Student: A lone phenylalanine stands out among the mostly small and polar residues of this site on a DUF3859 domain-containing protein. How does a nanobody meet it?

The target is MIDPSVAALQLGVFCALQEMNQRPAPGTLSGWIHVPEGEIDFHWPDRQIVPAQIGLAFGVKSRMTPGVFASGEMRVYRPGRTTPETWDSTFTDLSDQFGFFRFDREDELIPGTWRFEAWAGETRLYAVEFEVAPTAALPRIAQACGAIS

The starting nanobody is EVQLVESGGGLVQAGDSLRLSCTASGRISSNFVMAWFRQAPGKEREFVSVIAWSDGIADYADSVRGRFSISADSAKNTVYLQMNSLKPEDTAVYYCAVPDFKNRVVRITSKANFHWGQGTQVTVSS

Modelled complex:
Amino acid sequence: MIDPSVAALQLGVFCALQEMNQRPAPGTLSGWIHVPEGEIDFHWPDRQIVPAQIGLAFGVKSRMTPGVFASGEMRVYRPGRTTPETWDSTFTDLSDQFGFFRFDREDELIPGTWRFEAWAGETRLYAVEFEVAPTAALPRIAQACGAIS
Amino acid sequence: EVQLVESGGGLVQAGDSLRLSCTASGRISSNFVMAWFRQAPGKEREFVSVIAWSDGIADYADSVRGRFSISADSAKNTVYLQMNSLKPEDTAVYYCAVPDFKNRVVRITSKANFHWGQGTQVTVSS
Repeated sequence: MIDPSVAALQLGVFCALQEMNQRPAPGTLSGWIHVPEGEIDFHWPDRQIVPAQIGLAFGVKSRMTPGVFASGEMRVYRPGRTTPETWDSTFTDLSDQFGFFRFDREDELIPGTWRFEAWAGETRLYAVEFEVAPTAALPRIAQACGAIS
Repeated sequence: EVQLVESGGGLVQAGDSLRLSCTASGRISSNFVMAWFRQAPGKEREFVSVIAWSDGIADYADSVRGRFSISADSAKNTVYLQMNSLKPEDTAVYYCAVPDFKNRVVRITSKANFHWGQGTQVTVSS
């Protein structure tokens, strides 16, 4: 379900090979989130099946309809959890908002359904699901991004 | 409930700079949004700029883009509008505004969903 204030939504998978800044995000398990220094394009656009591999990232870009500016939060539900990780995010018609998760640790490599939700107050802007699978199921992606670890 | 107090208006010459301040008190959250609007005599109130506290992301009306800059100081609960290269057509009462606390989606053309400050006059002479 996508709220009418969302004009465009892109999703996919990318190799998170570049350095990123970090911002405190107390609502996440790590306590911080990655902030890209520049634009990042999906290496595999439209892909919602994700290898469970360190250095790989996946998520959603959104653009608001003209004249819409929203201050809200991302909510990411790991498989089997009812309490999401959350962080503040801003949604504009000027640029893409990018909500993504990067696998940094072995204990984050949890196969199953990962759900990304974007919220502004009581309005859910979008909800998208990804399936995380063992790397053996997706060897070409795993080979392309394995240089980071 | 939030209260908004603007300051920093005045009379300046074309080409000058001026900095407006808006201090918020009351209920404030990490995804707080603050906007500036302006109203020239005989005209409707128009959007100028908006900023989100959480990440400092901002937007501007086309008429002020590149000349005005909005910023936030979360320690002081204050938002600033730095206005450079002022023109006589920038003459207006400038209002700071926050959206209704329940709905954090700001539709720039919708005025009904804002709480407003009292305004500060900016006059730019030629």

Tutor: All the structures and outcomes we discuss are predicted by computer, and none is measured. With each chain numbered sequentially, rather than by an antibody scheme, that residue is target F69, on a strand. Binder V33 in CDR1 and V50, A52 and D59 in CDR2 gather around it. In CDR3, binder R104, V106 and I108 form backbone hydrogen bonds with target S71, F69 and G67, respectively. CDR2 also covers a second target strand around T90.

Student: What happens with I to L at binder position 57?

Tutor: This substitution is expected to reduce affinity. I57 in CDR2 rests against target T90, whereas the mutant has no reliable bound arrangement. Leucine keeps the size and hydrophobicity but moves the branch point, so shape may matter here. The starting design remains the current lead.

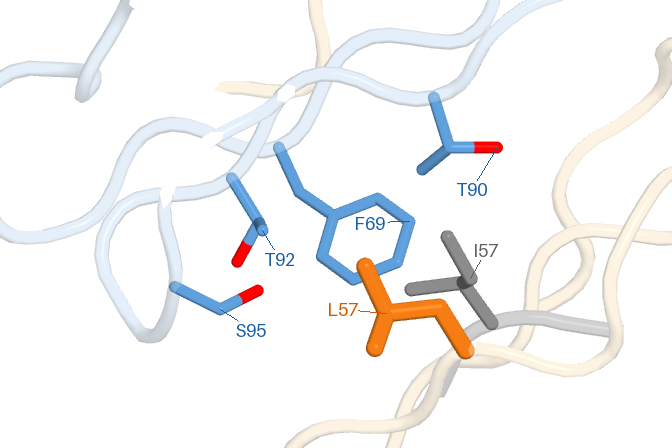
I to L at position 57 near target F69, T90 and T92, with the old side chain gray, the new one orange and target residues blue. The close-ups each come from a single predicted structure, whose polar contacts are dashed; the text follows the consensus of the predictions, so the two can differ.

Student: What about F to Y at position 32, R to Y at 107 and I to G at 108?

Tutor: The predicted effect is negative. In the current lead, binder F32 grazes target S71, R107 lies against V68, and I108 both touches and hydrogen bonds to G67. The mutant cannot be placed with confidence. Glycine removes a side chain and may loosen CDR3, but any of the three could be responsible.

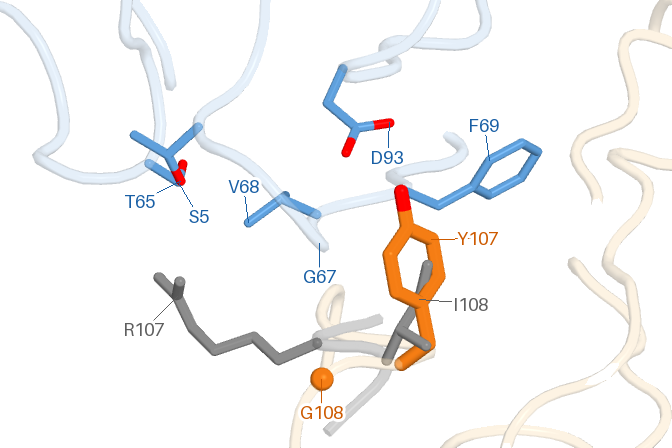
R to Y at position 107 and I to G at 108, laid onto the earlier design's pose near target G67, V68 and F69.

Student: And A to V at position 52, F to P at 101 and I to T at 108?

Tutor: Together they are expected to enhance affinity greatly, and this mutant becomes the current lead. Binder A52 touches target F69 and T90, while V52 retains only T90. T108 keeps the backbone bond and packing at target G67 and now reaches F69 too. Position 101 has no lasting contact before or after, though proline might stiffen CDR3.

Elsewhere, binder N31 gains packing and a hydrogen bond with target D88, and binder K102 pairs its backbone with target E122. The credit belongs to the combination.

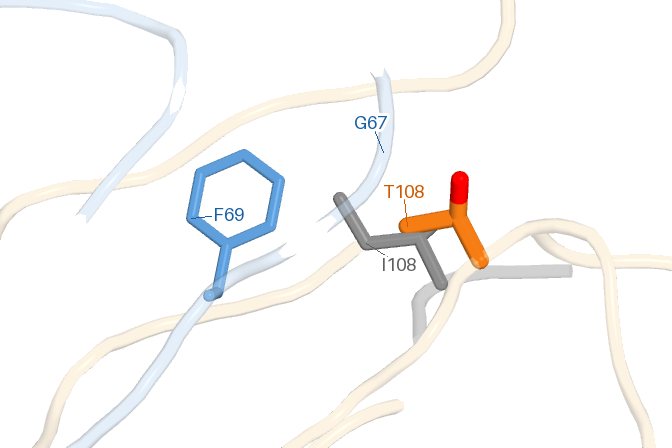
I to T at position 108, with target G67 and F69.

Student: From that lead, what does K to D at position 111 do?

Tutor: Its predicted effect is strongly negative. Neither residue at this CDR3 position stays in contact with the target. Yet binder N31 and R107 lose their hydrogen bonds to target D88 and S5, and binder D59 leaves F69. Reversing the charge may disturb the loop, but local contacts don't explain the result.

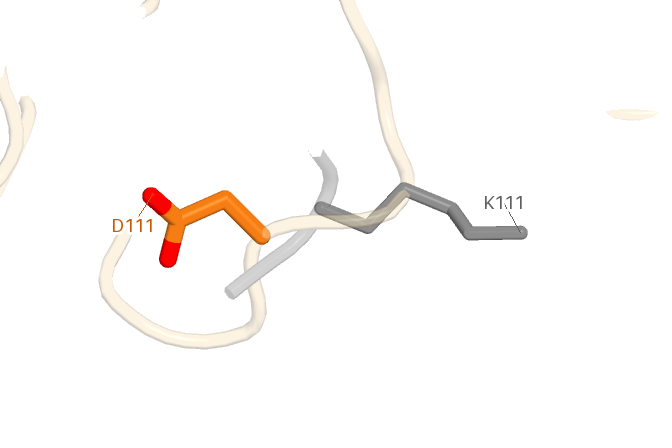
K to D at position 111, with no target residue close enough to draw.

Student: How about S to L at position 54, A to R at 58 and R to H at 104?

Tutor: That set is expected to reduce affinity sharply. In CDR2, L54 loses serine's faint contact with target T90, and R58 only skims L94, as alanine does. Binder H104 keeps the backbone bond to target S71 and the contact with G121, but its other packing shifts from S71 to A120. A new hydrogen bond from binder T108 to the G67 backbone evidently doesn't compensate, and the cause can't be singled out.

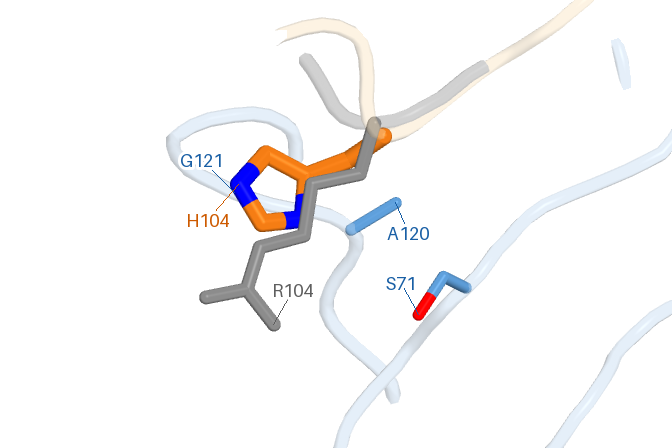
R to H at position 104, with target S71, A120 and G121.

Student: And N to D at position 103?

Tutor: The predicted effect is about neutral, so the current lead stays. Both residues merely brush target A120 and G121. This part of CDR3 probably engages too lightly for the added charge to matter.

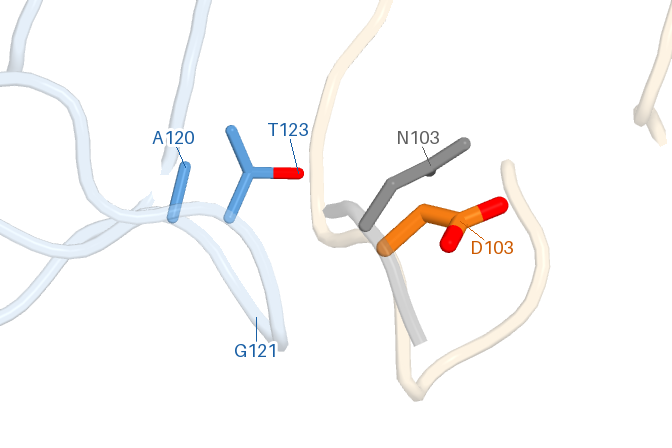
N to D at position 103, with target A120, G121 and T123.

Student: What of D to N at position 55?

Tutor: A large reduction in affinity is expected. D55 in CDR2 hydrogen bonds to target T90, while N55 holds no steady contact. The carboxylate may be the better acceptor for that hydroxyl. Binder I57 also leaves T90, and N31 loses its backbone bond to target S71 and its packing on D88, although binder F32 and R104 gain some packing.

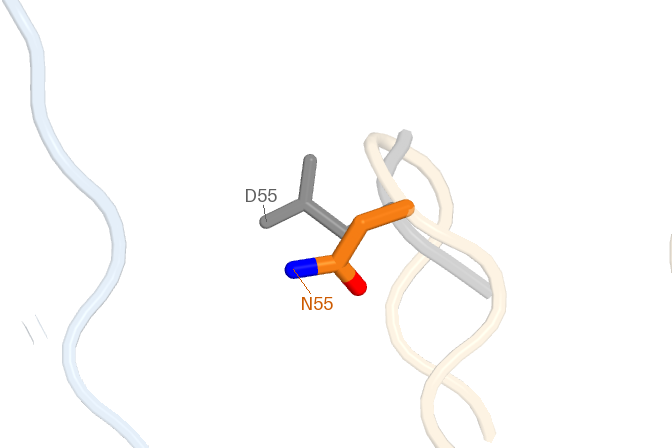
D to N at position 55, with the old binder laid onto the new pose and no target residue close enough to draw.

Student: Suppose we combine I to L at position 57, N to T at 103 and V to I at 105?

Tutor: The predicted effect is positive, and all three pass into the current lead. Binder position 57 trades target T90 for T92 and L94, the latter a natural hydrophobic partner for leucine. Where V105 only grazes several residues, the larger I105 settles against target A120. T103 remains peripheral.

Binder N31 exchanges its hydrogen bond to target D88 for bonds to S71 and the backbones of G72 and S89, while binder D55 loses its bond to T90. Since L57 alone has a negative predicted effect in the starting design, its value may depend on the surrounding substitutions.

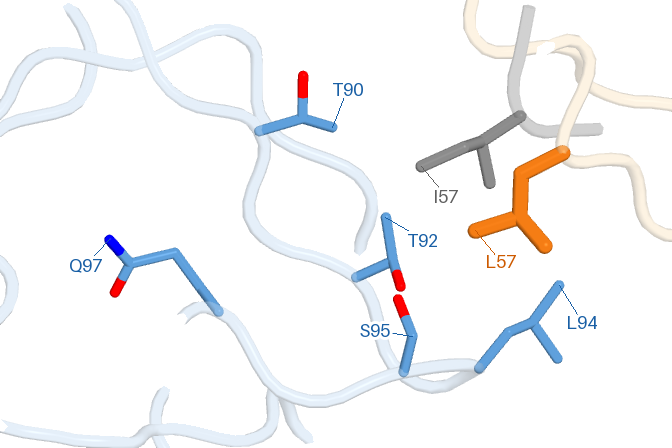
I to L at position 57, with target T90, T92 and L94.

Student: What follows from F to T at position 32, V to Y at 33 and D to V at 59?

Tutor: They are expected to reduce affinity greatly. In the current lead, binder V33 packs against target S71, which F32 just brushes. Binder D59 lies against F69 and L94, close to the like charge of target D93. Valine would remove that repulsion, but tyrosine at 33 may crowd the strand. No dependable pose emerges to separate these effects.

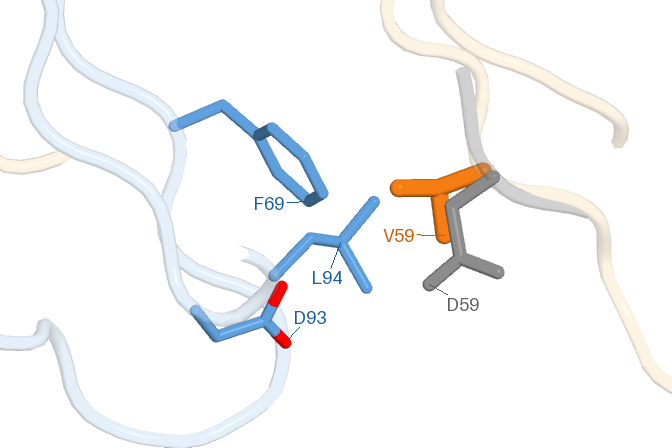
D to V at position 59, laid onto the earlier design's pose near target F69, D93 and L94.

Student: And F to Y at position 32, V to A at 33 and L to I at 57?

Tutor: Here the predicted effect is strongly negative. Binder Y32 makes fuller contact with target S71, but the shorter A33 loses it, and I57 keeps L94 without T92. Binder N31 also loses its hydrogen bonds and packing at S71. Despite gains elsewhere, including a bond from binder S54 to target T90, the loosening around N31 seems costly.

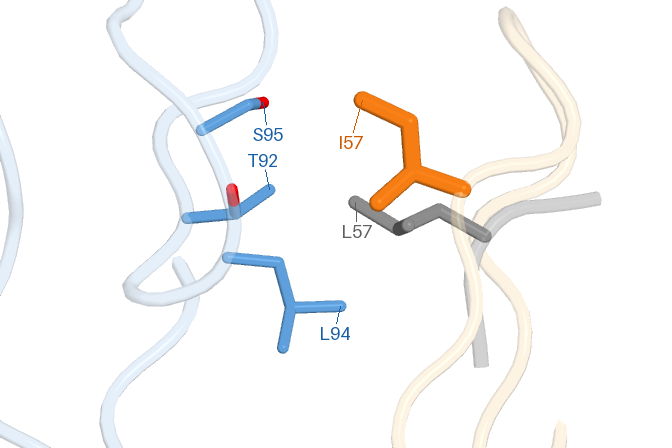
L to I at position 57, with target T92, L94 and S95.

Student: What does V to K at position 52 do alone?

Tutor: It is expected to reduce affinity substantially. Lysine still touches target T90, but binder N31 loses its backbone bond and packing at S71 and its bond to G72. A long, charged side chain may fit poorly here and displace CDR1.

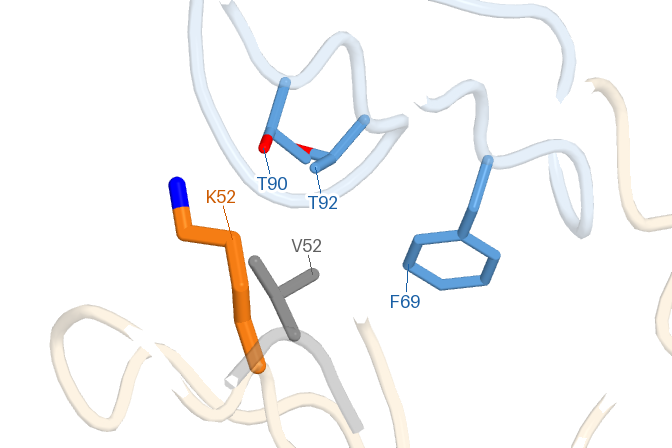
V to K at position 52, with target F69, T90 and T92.

Student: How do L to V at position 57, D to E at 59 and R to K at 107 fare?

Tutor: Their predicted effect is strongly negative. Binder V57 no longer reaches target T92 or L94. E59 keeps L94 and is no longer close to D93, but gives up F69. K107 loses arginine's hydrogen bond to target S5, and binder N31 again loses its bonds to S71. Each substitution preserves chemical class, which suggests that length and shape matter too.

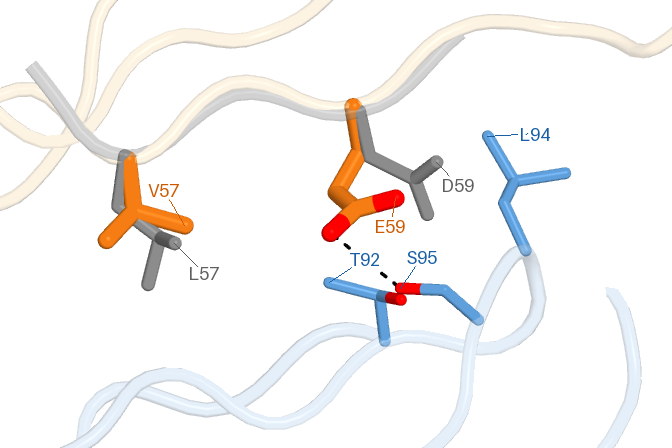
D to E at position 59 and L to V at 57, with the old binder laid onto the new pose near target T92, L94 and S95.

Student: What about L to Y at position 57?

Tutor: Expected affinity falls steeply. Leucine's packing against target T92 and L94 gives way to a mutant with no trustworthy placement. The rigid ring may be too bulky for this spot.

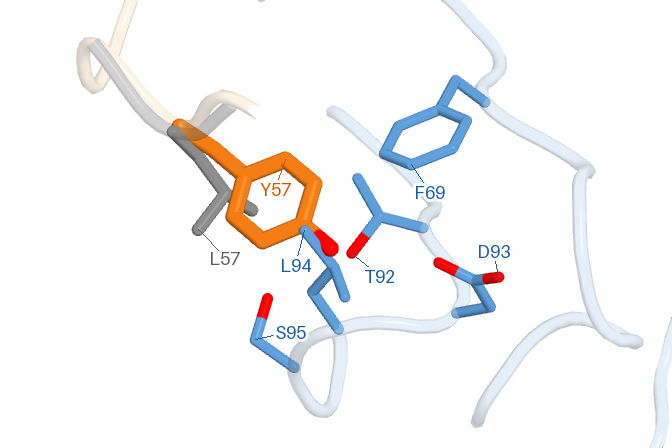
L to Y at position 57, laid onto the earlier design's pose near target F69, T92 and L94.

Student: And L to F at position 57?

Tutor: This too is expected to reduce affinity greatly. F57 touches target T90 as well as T92 and L94, and binder D55 regains its bond to T90. However, binder N31 loses packing at target S71 and hydrogen bonds to S71 and G72. Taken with tyrosine, this points to the ring rather than the hydroxyl: more local contact can come at a cost elsewhere.

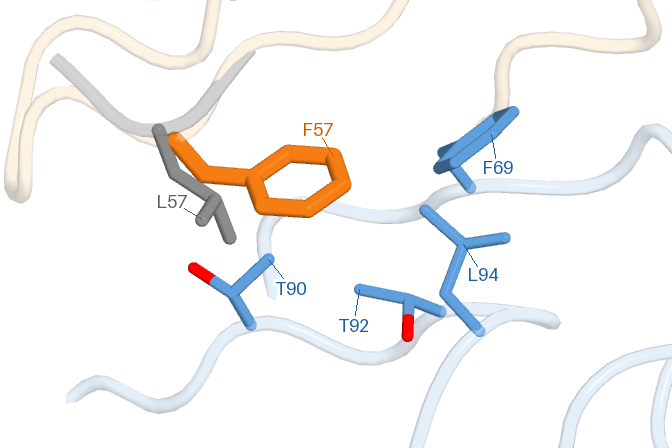
L to F at position 57, with the old binder laid onto the new pose near target T90, T92 and L94.

Student: What happens with I to Y at position 105?

Tutor: The predicted effect is large and negative. Binder I105 rests on target A120, and with tyrosine the bound position becomes uncertain. Both its neighbors pair with the target backbone, so a bulky ring could disrupt that pairing.

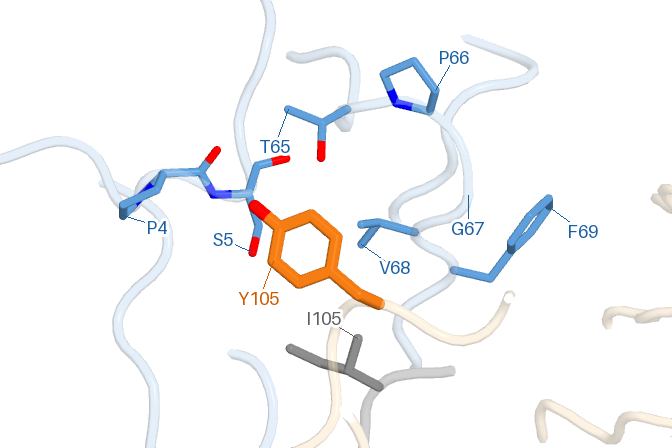
I to Y at position 105, laid onto the earlier design's pose near target G67, V68 and F69.

Student: And V to D at position 52?

Tutor: That is expected to reduce affinity severely. Valine packs against target T90, while the aspartate mutant finds no convincing pose. Given the lysine result, I infer that this position tolerates neither charge, perhaps because binding strips water from it.

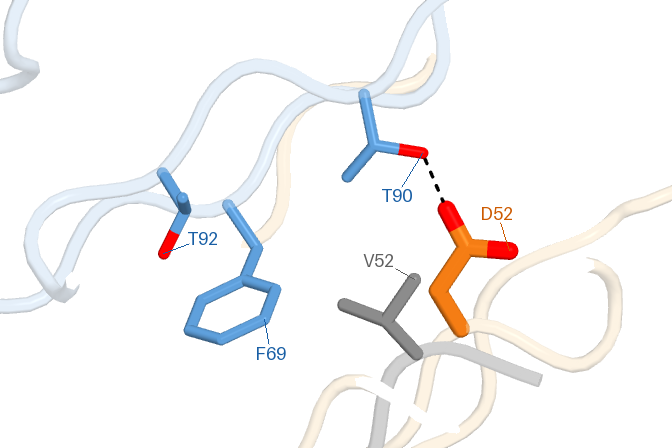
V to D at position 52, with target F69, T90 and T92.

Student: What about F to L at position 114?

Tutor: It is expected to enhance affinity, and the mutant becomes the current lead. Neither side chain at this CDR3 position has a lasting target contact, but binder I105 gains packing against target A70. The loop may settle differently, though the contacts don't show how.

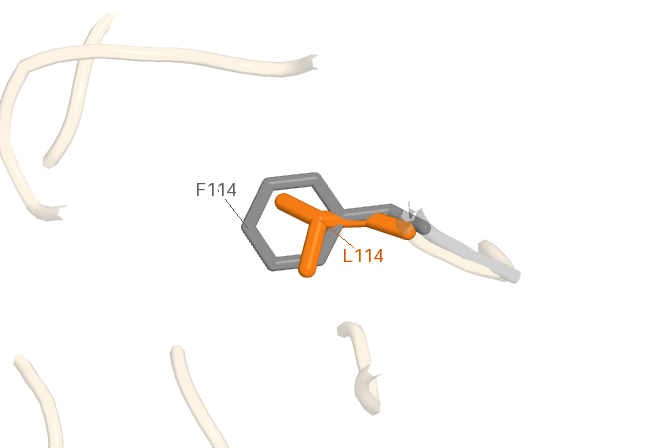
F to L at position 114, with no target residue close enough to draw.

Student: Which design comes out best overall?

Tutor: The current lead, whose predicted affinity is far better than the starting design's. It carries V52, L57, P101, T103, I105, T108 and L114.

Its sequence is EVQLVESGGGLVQAGDSLRLSCTASGRISSNFVMAWFRQAPGKEREFVSVIVWSDGLADYADSVRGRFSISADSAKNTVYLQMNSLKPEDTAVYYCAVPDPKTRIVRTTSKANLHWGQGTQVTVSS

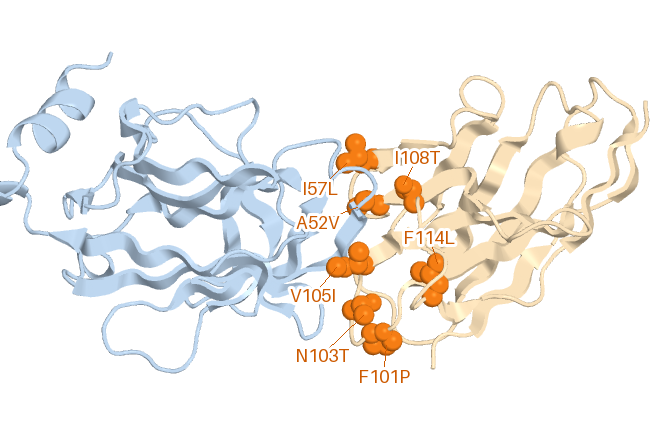
The whole final complex, with the target pale blue, the binder pale orange and side chains that differ from the start as orange spheres.

Student: So what does this target want from a binder?

Tutor: The predictions favor a CDR3 whose backbone pairs with the target through binder K102, R104, V106 and T108. Alongside those, they favor aliphatic I105 against target A70 and A120, and R107 reaching S5. Binder V50, D59 and T108 surround target F69. In CDR1, the small, polar N31 bonds to target S71, G72 and S89, and many unfavorable mutants weaken its hold from a distance.

In CDR2, the predictions favor a small, uncharged residue at 52 against target T90 and, in this background, leucine at 57 against T92 and L94. They disfavor charge at binder position 52, aromatic rings at 57, tyrosine at 105, asparagine at 55 and aspartate at 111. Even positions without steady target contact deserve attention, as the predicted preference for leucine over phenylalanine at 114 shows.